# Tracing mutations in a nanobody against a DinB-like protein

The starting design was a nanobody modelled against a DinB-like domain-containing protein from Bacilli, with all three CDRs and a little framework resting on a surface of helices and loops.

Target sequence: MNKKEMLLEECETSLAALLNRINSIPTRKRSLSIEADQRDKNFRDVLMHVCEWQAMLERWYREGMDGDLPAMPAPGYKWRDLALLNQQIWTNYQDVTLHHALKKLKLSHARVIRLIECHTNEELTTKKHFKWTKSSDLYTYFAANTFQHYRWALKACDIIALKIEKNIRMEKVK

Starting nanobody: EVQLVESGGGVVQPGGSLRLSCVASRISFGVFIDAWYRQTPGNQRDWLATINPLGNPYYADSVKGRFTVSRDNAKNTVYLQMNSLRPEDTALYYCRDSFNDYWGQGTLVTVSS

Predicted starting complex, target first:
Amino acid sequence: MNKKEMLLEECETSLAALLNRINSIPTRKRSLSIEADQRDKNFRDVLMHVCEWQAMLERWYREGMDGDLPAMPAPGYKWRDLALLNQQIWTNYQDVTLHHALKKLKLSHARVIRLIECHTNEELTTKKHFKWTKSSDLYTYFAANTFQHYRWALKACDIIALKIEKNIRMEKVK
Amino acid sequence: EVQLVESGGGVVQPGGSLRLSCVASRISFGVFIDAWYRQTPGNQRDWLATINPLGNPYYADSVKGRFTVSRDNAKNTVYLQMNSLRPEDTALYYCRDSFNDYWGQGTLVTVSS
Repeated sequence: MNKKEMLLEECETSLAALLNRINSIPTRKRSLSIEADQRDKNFRDVLMHVCEWQAMLERWYREGMDGDLPAMPAPGYKWRDLALLNQQIWTNYQDVTLHHALKKLKLSHARVIRLIECHTNEELTTKKHFKWTKSSDLYTYFAANTFQHYRWALKACDIIALKIEKNIRMEKVK
Repeated sequence: EVQLVESGGGVVQPGGSLRLSCVASRISFGVFIDAWYRQTPGNQRDWLATINPLGNPYYADSVKGRFTVSRDNAKNTVYLQMNSLRPEDTALYYCRDSFNDYWGQGTLVTVSS
């Protein structure tokens, strides 16, 4: 399998693993927020974080393929400002339900998959092939915002799910 | 608790080189070390370099061409290669995880003849 084929397979399997972990929690408890010293308190927070980074990727791609140099990671933010950017993303999506976040992620995933499919294996894996990807390649941009981010999300959701499962056990004792 | 730990500081003559390393004190979910800063007494920390999640490096003008930031993702380790060192590079050097706003304790670099 070439790197394009492996990328597409990793995207499918890592998304499925993420969704399966969330679905392992009973529906009535799936939207529960945990008490933790961390940014993301529930599954919606994790999913919208991934969705927004995919939206940023789509903007970079669109502007870059049109011949511009997109503002990265986002207008008004430098790469050294990631904690601030990620907190702002969290703040922006507090009104989105888990149901809508799941729908948004599935649609965003499908859009990114279509972008990947538009490129040959060589185009994806040739460093400096596109000016807007700078010293890197398009594969790295897609991988970071798909299967690698889904693997991060799975671990974040596992932390949340474990605390929800503990809450369920404590309810049974009462 | 997660602490970032710098190493590789020391005393070097002007024109010399040093290589700094930074790791987390223990394996922890989500730690992504990406940046180097330095500080002289009585001043705020100055940003020097960042290597973003996509592998692209960025530098402050004061160190461009002399310093190189790199990252070994398998080891979750970030390096700062410092060449052509000058007396004004004498400082405490800190690494940072910009995602989580974690900082190291600092490693001292002294450049003197």

Numbering is sequential along each chain and follows no antibody scheme. In the binder's CDR2, Asn52, Pro53, Leu54 and Tyr58 gathered around the target's Trp79, while Asn56 hydrogen-bonded to target Ser135 and Tyr141. Framework Trp47 lay against target Arg80, Phe99 of CDR3 against target Leu82, and Phe29 of CDR1 against target Lys155. All the structures were computed, and each mutation's effect was inferred from them rather than measured.

## T50D/N52V

The T50D/N52V variant was predicted to be a far worse binder than the starting design. In CDR2, Thr50 had grazed target Trp79 and Arg80, and Asn52 had rested on Trp79. The variant could not be placed reliably. A carboxylate or a branched valine may fit poorly beside that indole, but the two effects could not be separated.

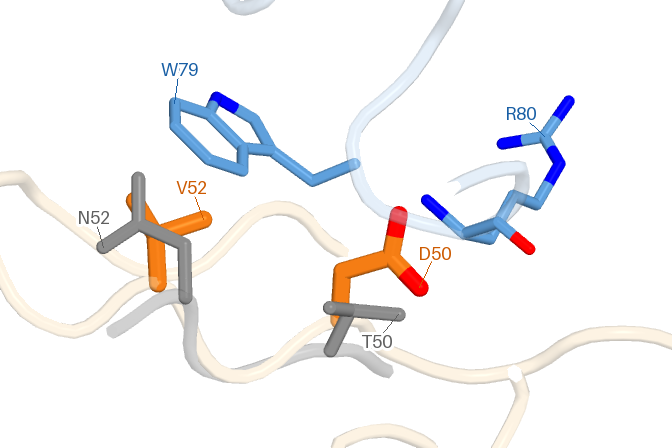
T50D/N52V is laid onto the earlier pose, with old side chains in gray, new ones in orange, and target Trp79 and Arg80 in blue. Each close-up shows one of several predicted models, with close polar atoms joined by dashes; only those that persist from model to model count as bonds in the text.

## V31F

With V31F, predicted affinity fell sharply. Val31 in CDR1 had made no consistent contact with the target, and the phenylalanine variant had no dependable binding pose, so the contacts offered no explanation.

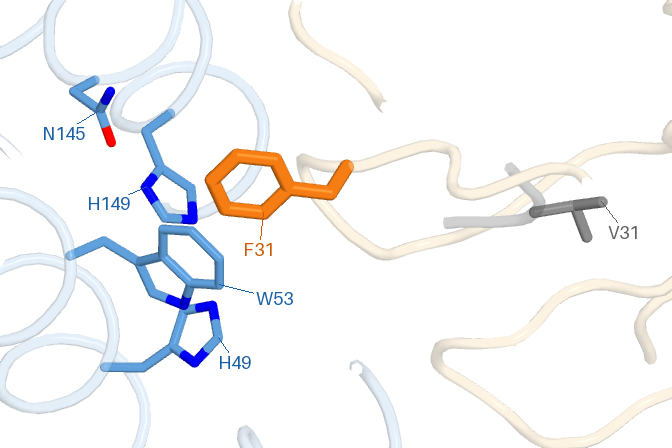
V31F is laid onto the earlier pose near target His49, Trp53, Asn145 and His149.

## F99N

When F99N went into the binder, predicted affinity rose substantially. Phe99 in CDR3 had leaned on target Leu82. Asparagine kept that contact and added a hydrogen bond to target Asn86, suggesting that this partly polar helical surface suited a small amide better than an aromatic ring. F99N was carried forward.

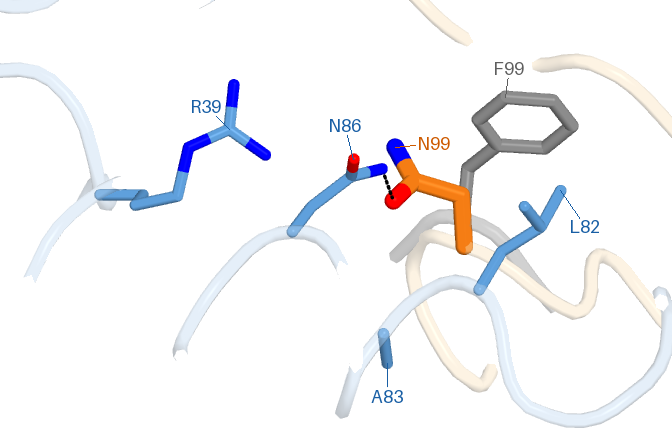
F99N is shown with target Arg39, Leu82, Ala83 and Asn86.

## N52R/N99L

The N52R/N99L variant was predicted to bind far more weakly than the best design so far, and it found no convincing pose. Leucine removed the binder amide that had bonded to target Asn86, while arginine put a long, charged side chain where Asn52 had met target Trp79. Either could have been responsible.

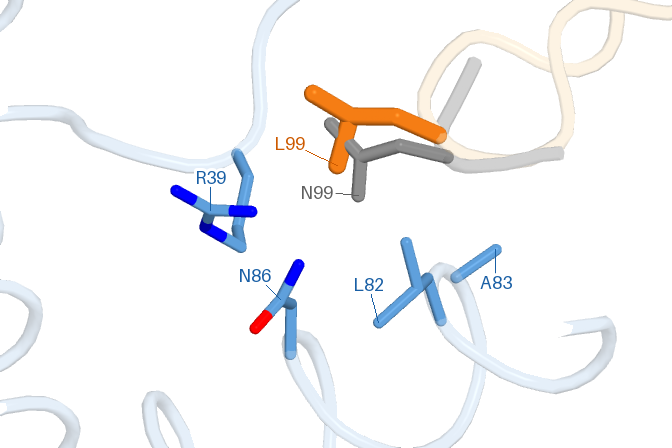
N99L is laid onto the earlier pose beside target Arg39, Leu82, Ala83 and Asn86.

## T50S/G55S

With T50S/G55S, modelled affinity fell. In CDR2, Ser50 lost threonine's glancing contact with target Trp79 and Arg80, and Ser55 only skimmed target Ser135 and Ser136, adding little over glycine. Binder Tyr58 gained a hydrogen bond to target Lys134, but framework Trp47 came off target Arg80. The threonine methyl may have helped seat this region, although neither mutation was tested alone.

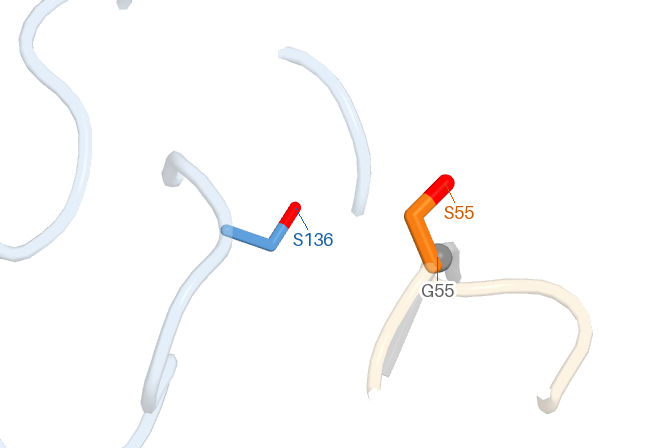
G55S is shown beside target Ser136.

## V31F on the F99N background

Putting V31F into the binder that carried Asn99 lowered predicted affinity steeply. Neither valine nor phenylalanine engaged the target steadily. Elsewhere, binder Asn56 and Arg96 lost their hydrogen bonds to the backbone of target Ser135 and Arg80, respectively, and binder Ser98 left Arg80. The ring seemed to disturb the interface without contributing a contact of its own.

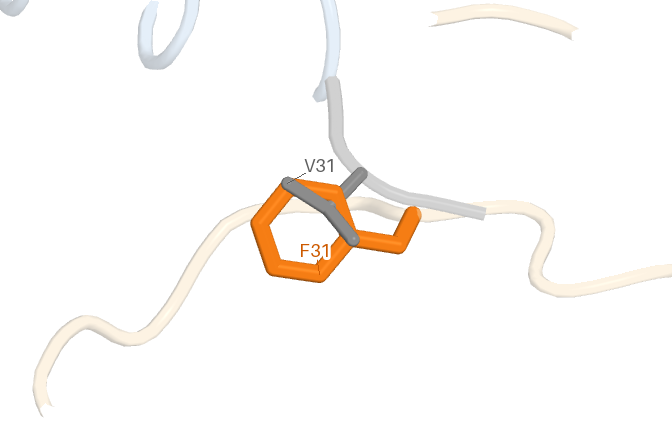
V31F is shown with the old binder laid onto the new pose and no target residue close enough to draw.

## P53M

The P53M variant was predicted to bind about as well as the best design so far. Methionine kept proline's contact with target Trp79 and also reached target Trp53. Binder Thr50 and Ser98 settled against target Trp79 and Leu82, and Asn99 bonded to target Arg39, but binder Phe29 lost target Trp152, Ala156 and Ile159. The gains and losses may have cancelled, and Pro53 stayed.

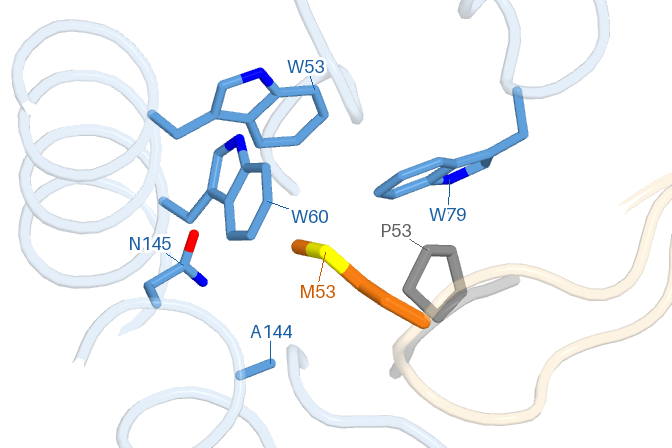
P53M is shown among target Trp53, Trp60, Trp79, Ala144 and Asn145.

## N56L

With N56L, computed affinity dropped. Asn56 in CDR2 had hydrogen-bonded to the backbone of target Ser135 and Ser136 and to the side chains of Ser135 and Tyr141. Leucine still lay against the loop, at target Lys134 and Ser135, but its similarly sized side chain cannot form hydrogen bonds, which probably explained the loss. Binder Phe29 and Leu54 also parted from target Ile159 and Trp60, respectively.

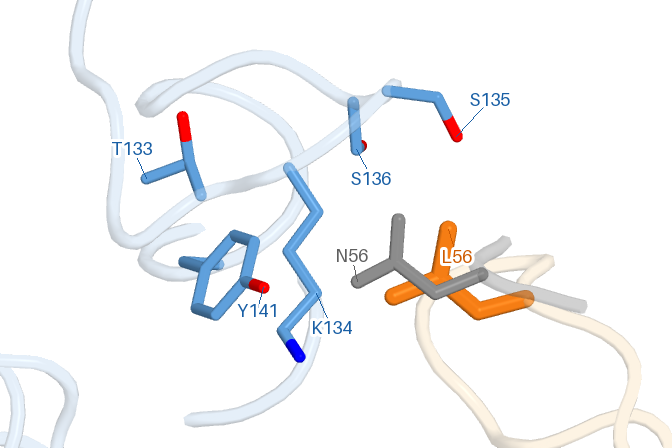
N56L is shown with target Thr133 through Ser136 and Tyr141.

## N56Y

When N56Y was introduced, predicted affinity fell a long way, and no trustworthy pose emerged. Tyrosine can hydrogen-bond, but its hydroxyl sits at the end of a bulky ring and probably could not reproduce the amide's close fit against the target's Ser135 loop.

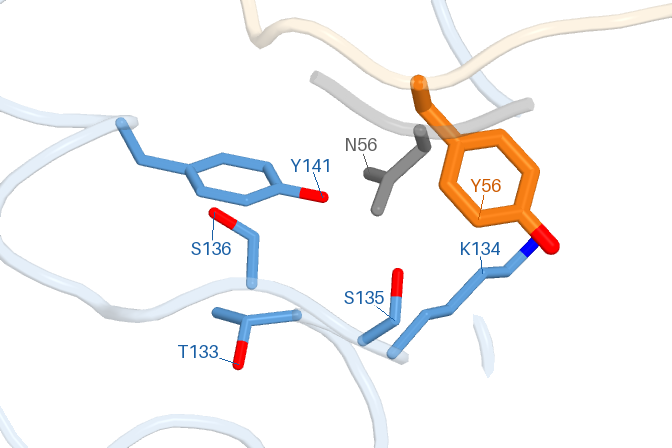
N56Y is shown with target Thr133 through Ser136 and Tyr141.

## N52W

The N52W variant was a far worse predicted binder than the best design so far. Binder Asn52 had sat against target Trp79, and with tryptophan there the complex had no reliable arrangement. Indoles can stack, but CDR2 already crowded around Trp79 and may have had no room for another ring.

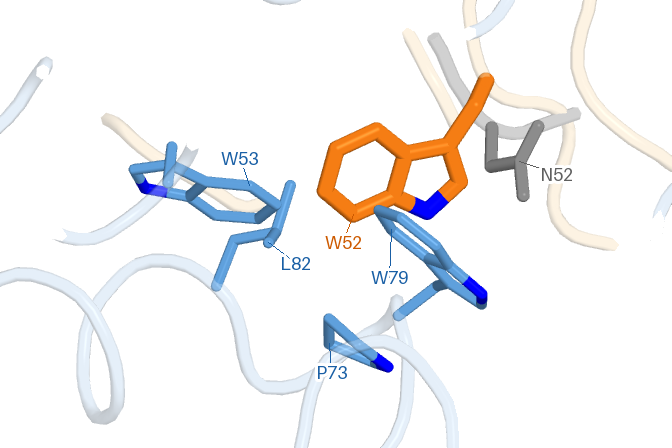
N52W is laid onto the earlier pose near target Trp53, Pro73, Trp79 and Leu82.

## N56I/Y58H

With N56I/Y58H, expected affinity dropped sharply, and the pose became uncertain. Isoleucine lacked the amide with which binder Asn56 had held the target's Ser135 loop. Histidine replaced binder Tyr58, which had both touched and hydrogen-bonded to target Trp79. Both CDR2 footholds may have suffered.

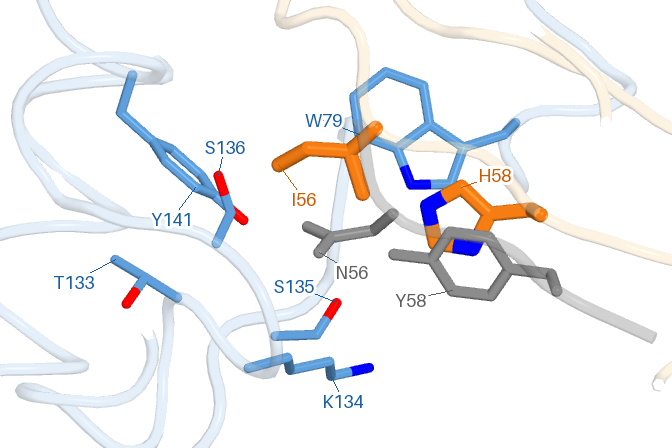
N56I/Y58H is shown with target Trp79, Thr133 through Ser136, and Tyr141.

## F29Y/N56Y

Putting F29Y/N56Y into the binder greatly reduced predicted affinity and left no well-defined pose. Phe29 in CDR1 had lain along a target helix at Trp152, Lys155, Ala156 and Ile159. Since N56Y alone had already produced a large drop, this variant said little about adding a hydroxyl at position 29.

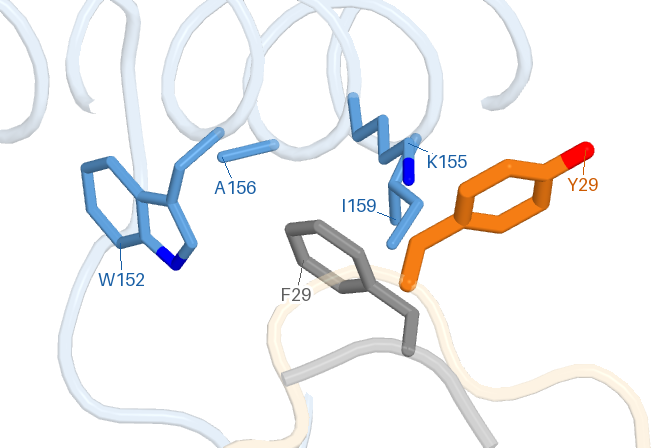
F29Y is shown with target Trp152, Lys155, Ala156 and Ile159.

## F29I/N100S

The F29I/N100S variant was predicted to bind better than the best design so far, and its pose shifted. Binder Ile29 met target Arg151 in place of the patch that phenylalanine had covered. In CDR3, Ser100 hydrogen-bonded to target Trp152, whereas Asn100 had lacked a steady partner.

More of CDR1 came into play, with Ile27 against target Lys155 and Phe32 against target Gln148 and His149. In exchange, binder Asn56 gave up its bonds to the target's Ser135 backbone and Tyr141, and binder Arg96 its bond to the target's Arg80 backbone. The smaller side chains may have let the nanobody settle differently on the helix, though neither could be credited alone. Both were carried forward with F99N.

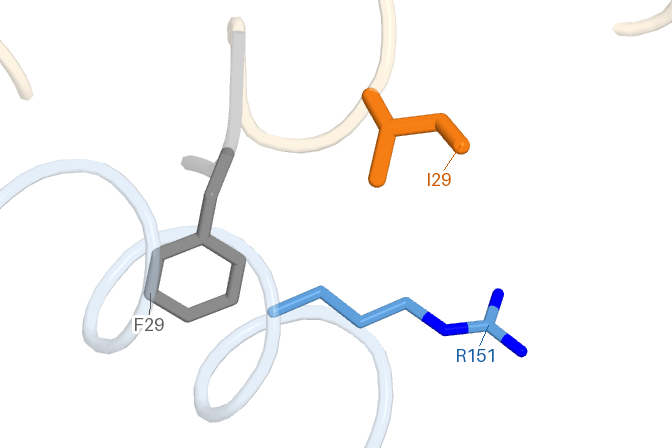
F29I is shown beside target Arg151, with the old binder laid onto the new pose.

## V31F on the F29I/F99N/N100S background

With V31F, predicted affinity now rose. In the shifted pose, binder Val31 had touched target Lys155, and phenylalanine instead reached target Ala144 and Gln148. Binder Asp34 gained contact with target Leu82, while Ile27 left target Lys155. The ring that had twice been costly now had a surface to lie on, presumably because the preceding mutations had repositioned CDR1. V31F was kept.

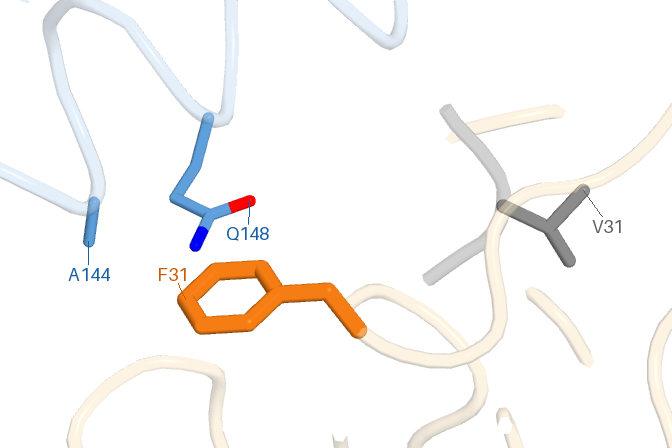
V31F is shown with target Ala144 and Gln148, with the old binder laid onto the new pose.

## T50Q/Y58R

When T50Q/Y58R went in, modelled affinity fell heavily. Binder Thr50 and Tyr58 had both pressed against target Trp79, but Gln50 only brushed it and Arg58 found no lasting contact. In CDR1, Phe31 lost target Ala144 and Gln148, and Phe32 lost target Trp152. Contact between binder Pro53 and Trp79 returned, as did the bond from Asn99 to target Asn86, without making up the difference. The flexible, polar replacements probably held the indole less well.

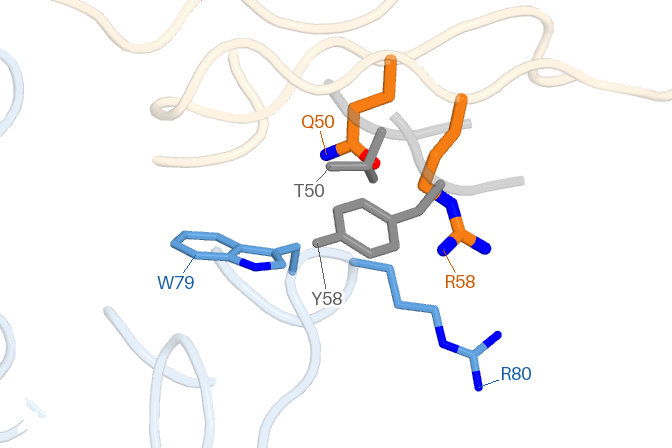
T50Q/Y58R is shown with target Trp79 and Arg80.

## N56L/S100M

The N56L/S100M variant was predicted to be a weaker binder than the best design so far. Binder Asn56 by now only grazed target Ser135, and leucine did little more. Met100 traded serine's hydrogen bond to target Trp152 for packing against Gln38 and Trp152. Binder Gly30 and Asn99 gained bonds to target Trp152 and Arg39, and Pro53 met target Trp79, but binder Phe31 and Phe32 both left target Gln148, with Phe31 also losing Ala144. Methionine may have displaced CDR1, although N56L had been unfavorable alone in the earlier pose and could have contributed.

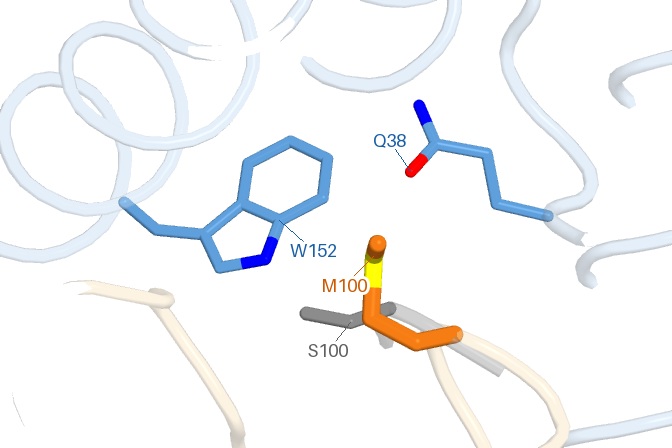
S100M is shown with target Gln38 and Trp152.

## F29I/V31F/F99N/N100S and what the target wants

The best design overall carried F29I/V31F/F99N/N100S. It was predicted to bind far better than the start, with a confidently modelled interface.

Final nanobody: EVQLVESGGGVVQPGGSLRLSCVASRISIGFFIDAWYRQTPGNQRDWLATINPLGNPYYADSVKGRFTVSRDNAKNTVYLQMNSLRPEDTALYYCRDSNSDYWGQGTLVTVSS

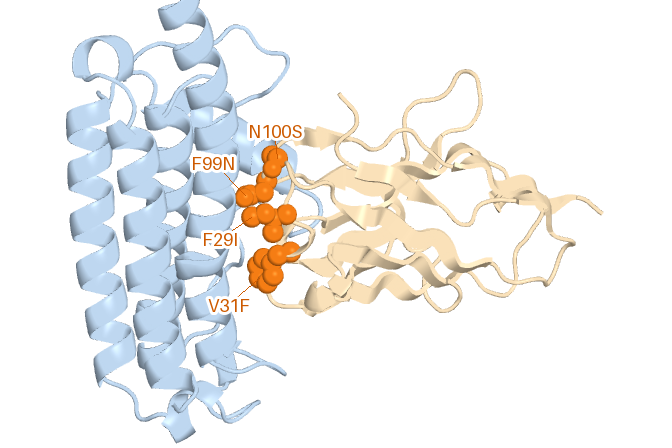
The whole final complex is shown with the target in pale blue, the binder in pale orange, and the side chains changed by F29I/V31F/F99N/N100S as orange spheres.

The predictions favored a binder that held both the target's Trp79 loop and its helical surface from Ala144 to Lys155. Binder Thr50, Asn52, Leu54 and Tyr58 surrounded Trp79, with framework Trp47 against target Arg80. The helical surface suited hydrophobic CDR1 side chains: Ile29 ended on target Trp152 and Lys155, Phe31 on Ala144 and Gln148, and Phe32 on Gln148, His149 and Trp152.

In CDR3, the predictions favored small polar side chains. Ser100 bonded to target Trp152, and Asn99, whose first new partner had been target Asn86, finished bonded to target His49 and His149, with a backbone bond to Arg39.

They disfavored every variant that altered binder Thr50, Asn52 or Tyr58, although only position 52 was tested alone, and every variant with a hydrophobic or aromatic residue at position 56. Phenylalanine at position 31 was favored only after F29I/N100S had shifted the pose, so a rejected mutation can be worth another look once the binder sits differently.